# Side-chain swaps in a minibinder for a Panagrolaimus AMP-dependent synthetase/ligase domain-containing protein

Target sequence: MKVVPNQLFHLQILNAAEKYNNQIALVDGKTRESITFGQFRKRAFQFATVLSAHMFPSSGNNIRDTVLVVMPNTISYPFVFCGSALLGNPICGINPSATKEELQNSAMKCGAQYIVCTAELLEDLLEAFDGTKMPIFVFGKHILSPHRSQPTQEIIDLNSEMEIAPFDEELVETLSARSRALVTIDDVLLAPLSSGTLGEPKCVQLTHKNFNAATIALKELVFCESKWAGGLSGCVGE

Starting binder: MYIRLKKDSEEVKELFSLMQEILGIDVSDLDLDDDDDDDDVYYVDAEAFARALRELFRRAFSGSFFEAFFDLLLRILRRS

Modelled complex:
């Protein structure tokens, strides 16, 4: 894959995934579950469809609501990332062991309006964001405590809704064209919290342009490794 | 072992700005071999640079899914 600096990062990844459609893209080290590049690509578009169906209306072209992602390292995370990016929504990943206070603080600092989680975390997220209308998108089978009051938040079953979401090349072009119309390389792709050098956590806004530059640098290392077993002599005037 | 990065490249400028923001690394902290033979490039130790890039991606994804996404990205990049 050649990374183009002035193109949207997620579209470059999804286009490359089509090229390698039948090849294994991701393997869970514990469960040995695997998905192909074609399955990764399909799930990214299906996730974007489900997220789009439950989004609040945007108040302006430059407002990109953050998706708070609270789940363990799984093979689902990359297509949640790319699917959110298709709609122009940055993600902020949070450790699944985060406390209620950490969850609330992170959501406030990154401007989160949507939550993606795994089923075992749903009760904690409903408690942390009680009284809000933030939609919560859930992977896995979830059963709420029978003594719990009616949640204020909409709960979306990602497994059921993604499975029935249509996937064809018309959808691919529709969502890709939406990205090109609404998103620029200066728009935020990721909004992590960083403890940084300042000692106080802050929301760092990482753009498509930032990520394209980092990916180009990463490719230079990969290319030099594959061309020269002993290091980077191929990069220093071979 | 060094990698060559053009000093006037917008991608290189963006990358070093990002490394400073996320990692707190100044360009001068990288192991540069500033030989006068080629003043328009940085010579950066490849292993230190790879470690910095890996840490950059890890912090960008808050560590939660770093390995899964990073593995996907490496598989894509190596197939070109």
């Amino acid at each position: 894959m050649k990374v183009v600096p002035n193109q949207l990062f997620h579209l470059q990844i999804l286009n490359a995934a089509e090229k390698y459609n039948n090849q294994i893209a991701l393997v869970d080290g514990k469960t040995r579950e695997s998905i192909t590049f074609g399955q990764f690509r399909k799930r990214a578009f299906q996730f974007a469809t489900v997220l789009s169906a439950h989004m609040f209306p945007s108040s302006g072209n430059n407002i990109r609501d953050t998706v708070l992602v609270v789940m363990p390292n799984t093979i689902s995370y990359p297509f949640v990332f790319c699917g959110s990016a298709l709609l122009g929504n940055p993600i902020c990943g949070i450790n699944p062991s985060a406390t209620k206070e950490e969850l609330q603080n992170s959501a406030m600092k990154c401007g989160a309006q949507y939550i993606v989680c795994t089923a075992e975390l749903l009760e904690d997220l409903l408690e942390a964001f009680d009284g809000t209308k933030m939609p919560i998108f859930v992977f896995g089978k979830h059963i709420l405590s029978p003594h719990r009051s009616q949640p204020t938040q909409e709960i979306i079953d990602l497994n059921s809704e993604m499975e029935i979401a249509p996937f064809d090349e018309e959808l691919v072009e529709t969502l890709s064209a939406r990205s090109r119309a609404l998103v620029t390389i200066d728009d935020v792709l990721l909004a992590p919290l960083s403890s940084g050098t300042l000692g106080e956590p802050k929301c760092v806004q990482l753009t498509h342009k930032n990520f394209n530059a980092a990916t180009i640098a990463l490719k230079e290392l990969v290319f030099c490794e594959s061309k020269w077993a002993g290091g980077l002599s191929g990069c220093v005037g071979e | 072992m060094y990698i060559r990065l053009k000093k006037d490249s917008e991608e290189v400028k963006e990358l070093f700005s990002l490394m400073q923001e996320i990692l707190g690394i100044d360009v001068s902290d990288l192991d540069l071999d500033d030989d006068d033979d080629d003043d328009d490039v940085y010579y950066v130790d490849a292993e230190a640079f790879a470690r910095a890039l890996r840490e950059l991606f890890r912090r960008a994804f808050s560590g939660s899914f770093f390995e899964a996404f990073f593995d996907l990205l490496l598989r894509i990049l190596r197939r070109s």

None of these binders was made or tested; all structures and effects on binding are computed predictions.

## F65L and R79G

Binder F65 lay against target Y77, P78 and F81, while binder R79 touched target Y20 and Q23, hydrogen-bonding to both. Predicted binding was unchanged, and the starting design remained the incumbent. L65 kept Y77 and reached target V69, M71 and G93, while G79 retained only the backbone bond to Y20. Unless the effects cancelled, neither original side chain was essential.

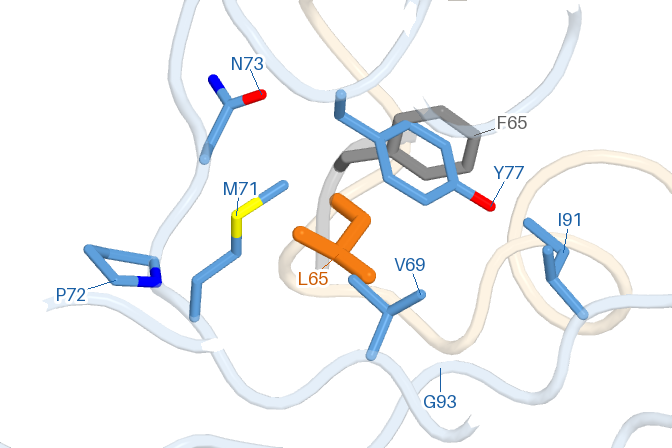
F65L beside target V69, M71, Y77 and G93, with the old side chain gray, the new one orange and target residues blue. In every panel, a dashed line is a polar contact in that particular model; the discussion ignores those that don't recur across predictions.

## E14R and F65I

Binder E14 touched target K209 and hydrogen-bonded to N210; F65 rested on the target's Y77 patch. This variant underperformed in silico and was dropped. R14 lost the hydrogen bond and brought a positive charge near K209, while I65 met only target N73 and Y77. Repulsion and poorer packing were both plausible causes.

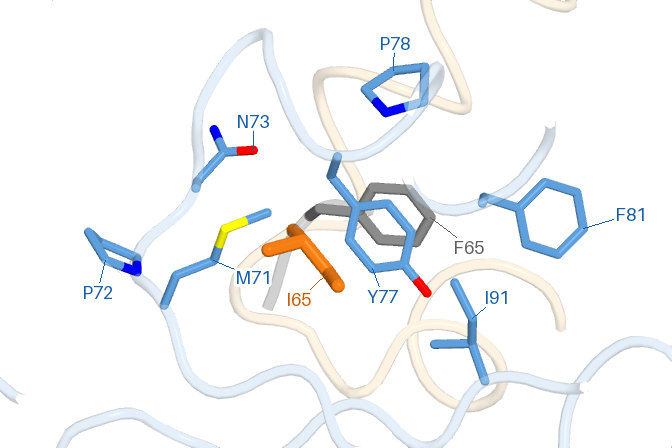
F65I with target N73, Y77, P78 and F81.

## F61A and E67Q

Binder F61, in helix 2, contacted target F81, L190 and F211, whereas E67 only grazed target N73. The pair was predicted to destabilize the complex severely. A61 made no lasting contact, and Q67 still grazed N73. Removing a large ring from a hydrophobic patch was the likelier cause.

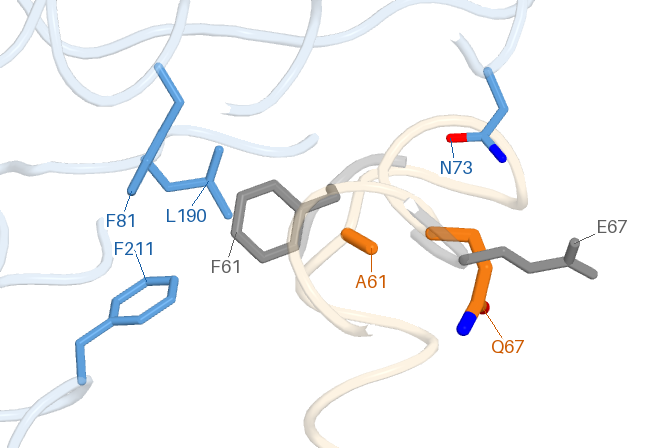
F61A and E67Q with target N73, F81, L190 and F211.

## I3V and L73K

Binder I3, in the first strand, touched target L221, and L73, in helix 3, touched target T215 and L218. The variant was far less likely to bind, by the model. No reliable placement emerged, so contacts could not explain the result. Burying a lysine's charge is generally costly, but the shorter V3 may also have contributed.

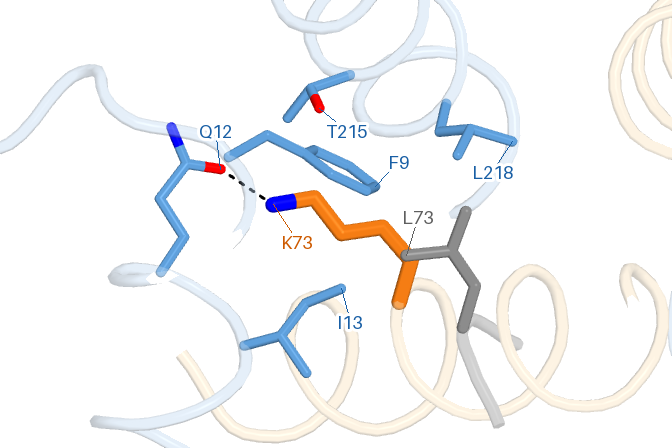
L73K with target F9, T215 and L218.

## F65N and F69L

Binder F65 and F69 shared target P78 and F81, with F65 also touching Y77 and F69 touching F9. Predicted binding improved, and this variant became the incumbent. N65 sat lightly near the target's M71–N73 loop, L69 met target Y77, P78 and F81, and binder L73 gained target F9. Smaller side chains may have let helix 3 settle better, though neither swap could be credited alone.

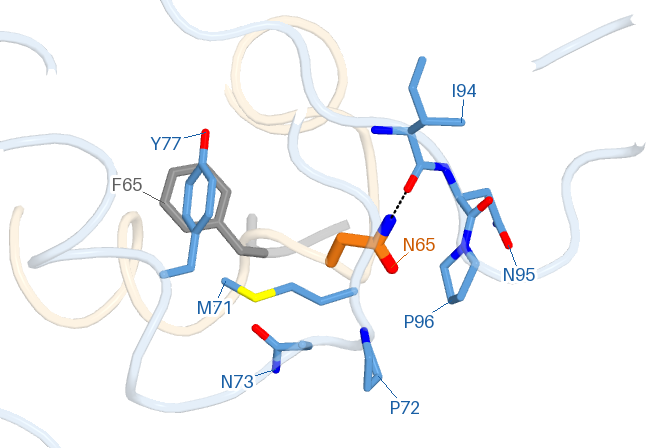
F65N with target M71, P72, N73, Y77 and I94.

## F61M and L73M

In the new incumbent, binder F61 touched target L190 and F211, and L73 touched target F9, T215 and L218. The two methionines were predicted to be harmful and were not kept. M61 lost L190, while M73 exchanged L218 for F211. A flexible chain at 61 may have filled the patch less well than a ring.

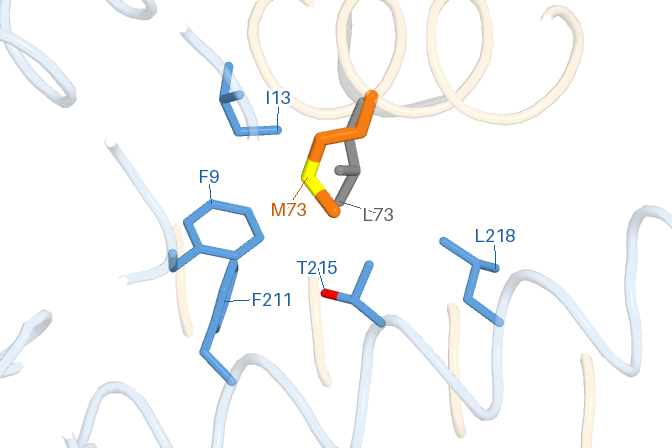
L73M among target F9, F211, T215 and L218.

## R4N and E14Y

Binder R4 brushed target G237 and E238; E14 hydrogen-bonded to target N210 and touched A213. Predicted binding was reduced, so the incumbent stood. N4 had no stable contact, and Y14 bonded to target K209 instead of N210. As with E14R, losing the acid beside K209 and its bond to N210 may have mattered.

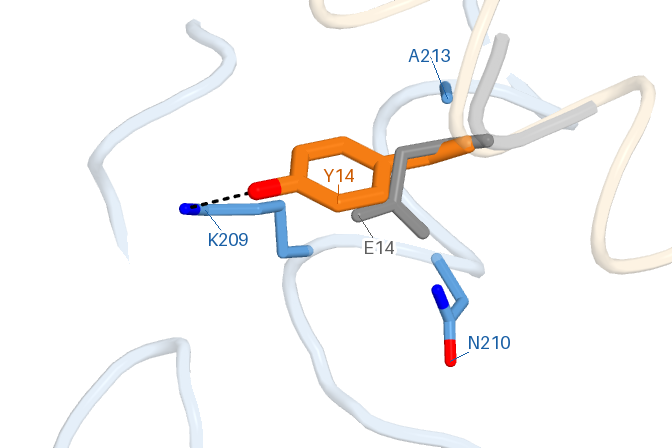
E14Y with target K209, N210 and A213.

## A50I and R75L

Binder A50 scarcely reached target L221, and R75 lay against target A25. The variant underperformed badly in silico. I50 pressed against L221 and L75 turned to target F37, but binder L53 lost target A217 and L221. The bulkier I50 may have displaced its neighbour, or position 75 may have needed its long polar side chain.

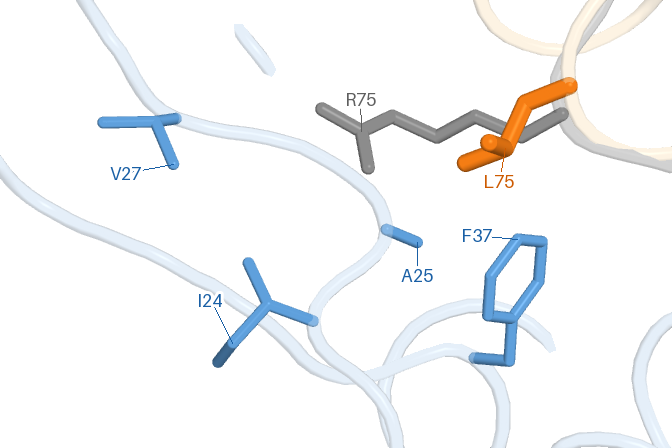
R75L with target I24, A25 and F37.

## E11Y and L77V

Binder E11 made only glancing contact with target P5, A213 and I216, while L77 touched target T215, L218 and K219. These swaps were predicted to stabilize the complex, and both were carried forward. Y11 lay across target A213, I216 and A217, and V77 traded T215 for V222. A ring plausibly suited that nonpolar helix face better than a carboxylate, although V77 could have shared the credit.

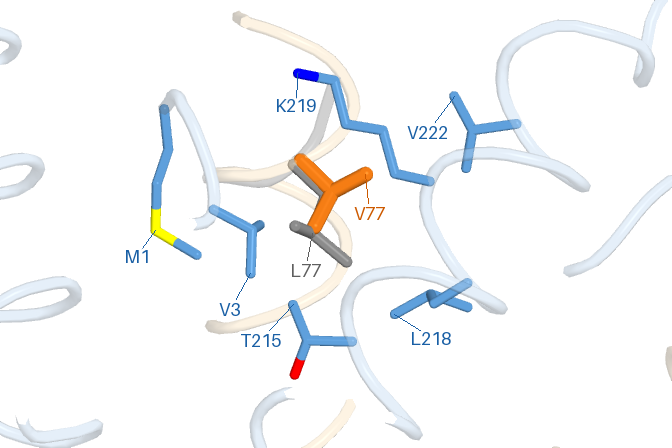
L77V with target T215, L218, K219 and V222.

## E14N and S80Y

Binder E14 touched target K209 and A213 and bonded to N210; the terminal S80 bonded to the backbone of target M1. Predicted binding fell sharply. N14 only skimmed its former partners, and Y80 moved to target A16. Both hydrogen bonds were gone, and either loss could have contributed.

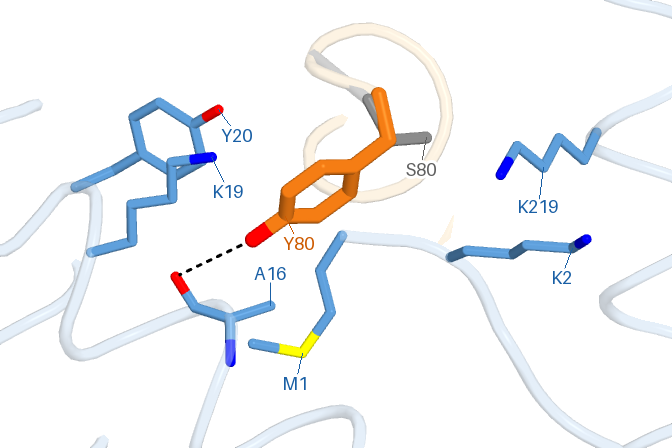
S80Y with target M1, A16 and Y20.

## L56F and R75Y

Binder L56 was just within reach of target A214, and R75 hydrogen-bonded to the backbone of target I24 and A25. By the model, this variant was less likely to bind, and it was set aside. F56 contacted A214, while Y75 bonded to target Q23 and touched F37. Like L75, it gave up the I24–A25 stretch, suggesting that contact with F37 was a poor substitute, though crowding by F56 remained possible.

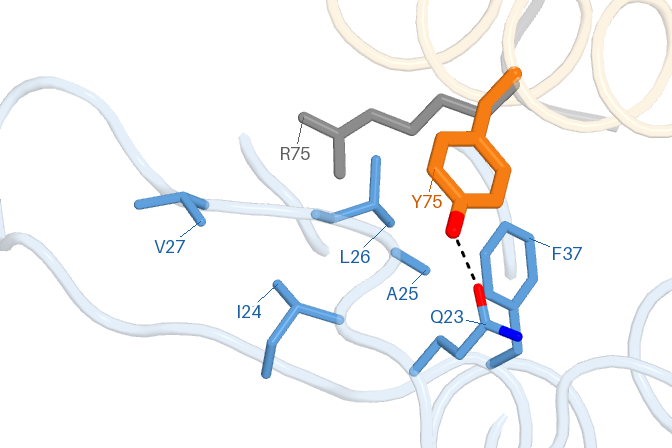
R75Y with target Q23, I24, A25 and F37.

## Y11N and R79D

Binder Y11 covered target A213, I216 and A217, and R79 engaged target Y20, Q23 and F37. The swaps were predicted to be very harmful. N11 kept only A213, and D79 hardly reached Y20. Since glycine had been tolerated at 79, the lost tyrosine or the added negative charge seemed a better explanation than the missing arginine.

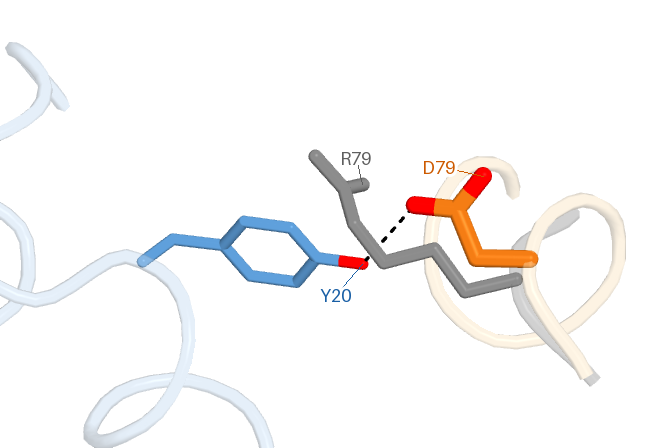
R79D near target Y20, with the old binder superimposed on the new pose.

## F49M and F70M

Binder F49 rested on target A217, and F70 on target L218. This variant underperformed the incumbent in silico. M49 shifted to target L221 and M70 kept L218, while binder A50 lost L221 and V77 lost L218. Rigid rings may have supported the packing along this target helix better than flexible methionines.

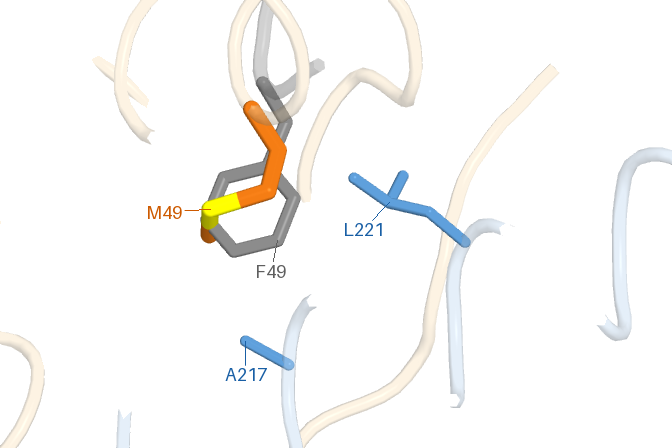
F49M with target A217 and L221.

## E21R and F70Y

Binder E21 lightly touched target V204, and F70 contacted target L218. The variant was more likely to bind, by the model, and took over as the incumbent. R21 hydrogen-bonded to target N210 and the backbone of Q205, while Y70 stayed on L218. Arginine's reach and hydrogen-bond donors offered the clearest explanation, but its effect was not separated from the tyrosine's.

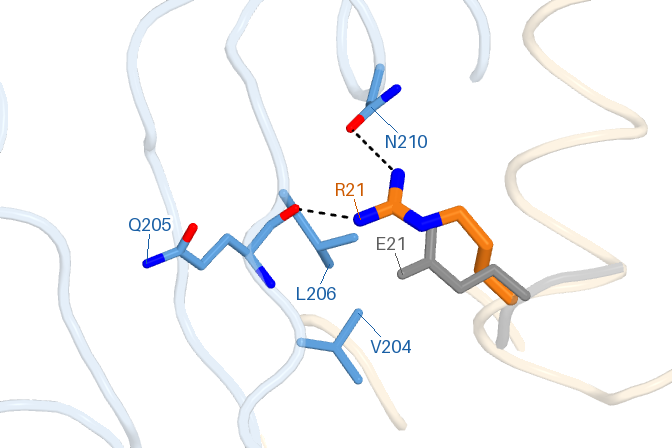
E21R with target V204, Q205, L206 and N210.

## L73M and V77I

Binder L73 touched target F9 and L218, and V77 touched target L218, K219 and V222. The pair was predicted to be harmless but brought no clear gain, so the incumbent stayed. M73 exchanged L218 for target T215, and I77 kept the valine's partners. This apparent tolerance pointed toward F61M as the cause of the earlier double-methionine setback.

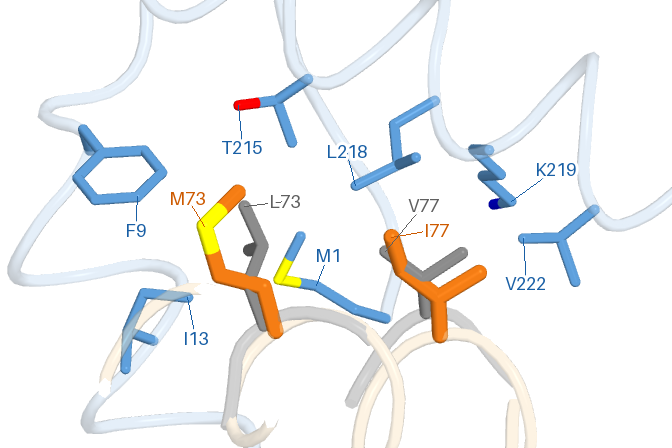
V77I and L73M with target F9, T215, L218, K219 and V222.

## F49Y and E67Q

Binder F49 lay on target A217 and L221, while E67 brushed target N73. Predicted binding was essentially unchanged, and neither swap was adopted. Y49 kept its ring against L221, and Q67 remained peripheral. The apparent neutrality of E67Q strengthened the case that F61A had caused the large loss when they were paired.

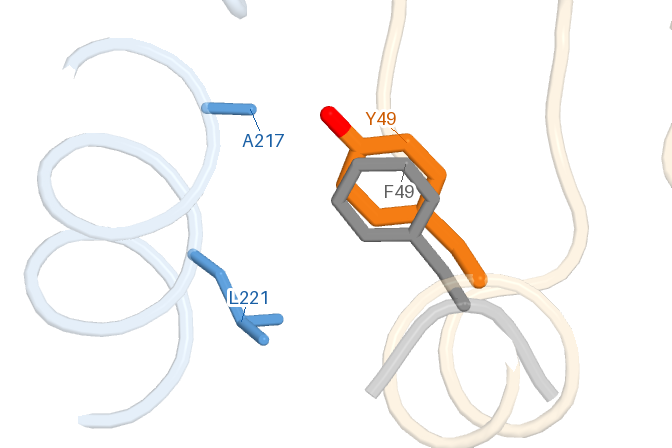
F49Y with target A217 and L221.

## S64D and A68N

Binder S64 and A68 both made backbone hydrogen bonds to target N73, and A68 also touched P78. In silico, the variant performed about as well as the incumbent, which was retained. N68 bonded to target N73 and the backbone of T74, but D64 lost its bond, and binder N65 lost one to target M71. The gains and losses may have balanced.

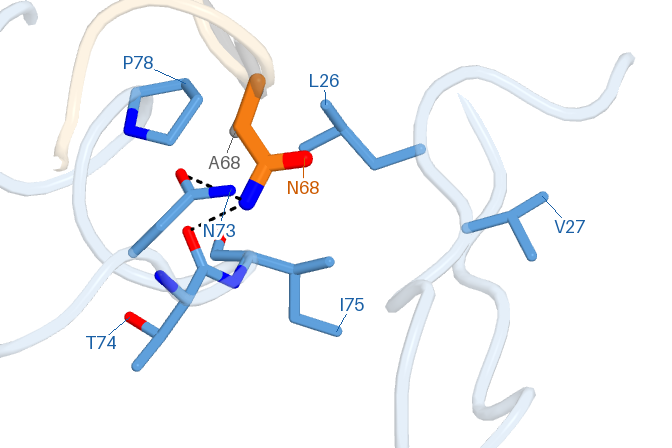
A68N with target N73, T74, I75 and P78.

## The final design

The best design carried E11Y, E21R, F65N, F69L, F70Y and L77V. It far outperformed the starting binder in silico, and its interface was predicted with confidence.

Final binder: MYIRLKKDSEYVKELFSLMQRILGIDVSDLDLDDDDDDDDVYYVDAEAFARALRELFRRAFSGSNFEALYDLLLRIVRRS

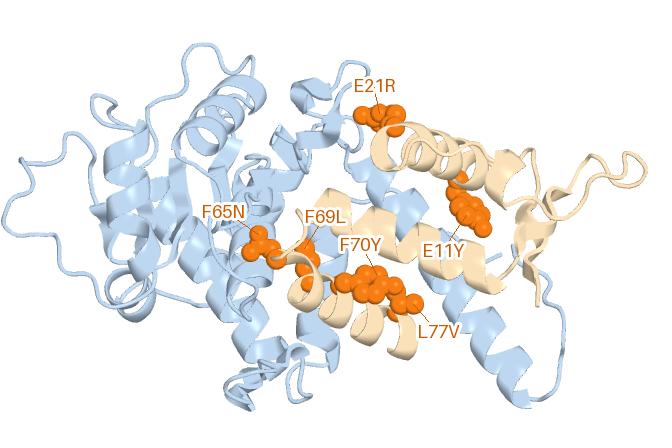
The final complex, with the target pale blue, the binder pale orange and side chains that differ from the start as orange spheres.

## What this target wants

The predictions favored broad hydrophobic coverage of the target helix running from F211 to V222. Binder Y11, F49, L53, F57, Y70, L73 and V77 supplied much of it, although L53 and F57 were never varied. Aromatic rings were favored at binder positions 11, 49 and 70, and especially at 61, against target L190 and F211. Leucine or methionine suited position 73, and valine or isoleucine suited 77. Near target Y77, P78 and F81, the smaller binder pair N65 and L69 was preferred to two phenylalanines.

Around this core, the model favored polar side chains with specific partners: binder E14 beside target K209 and N210, R21 reaching target Q205 and N210, and R75 along the target's I24–A25 backbone. Binder positions 64, 67 and 68 appeared more permissive.

The predictions argued against shrinking binder 11 or 61, placing lysine at 73 or aspartate at 79, replacing E14 or R75, and adding bulk at 50, 56 or 80. Because swaps always came in pairs, these single-position preferences remained inferences, best supported where several variants agreed.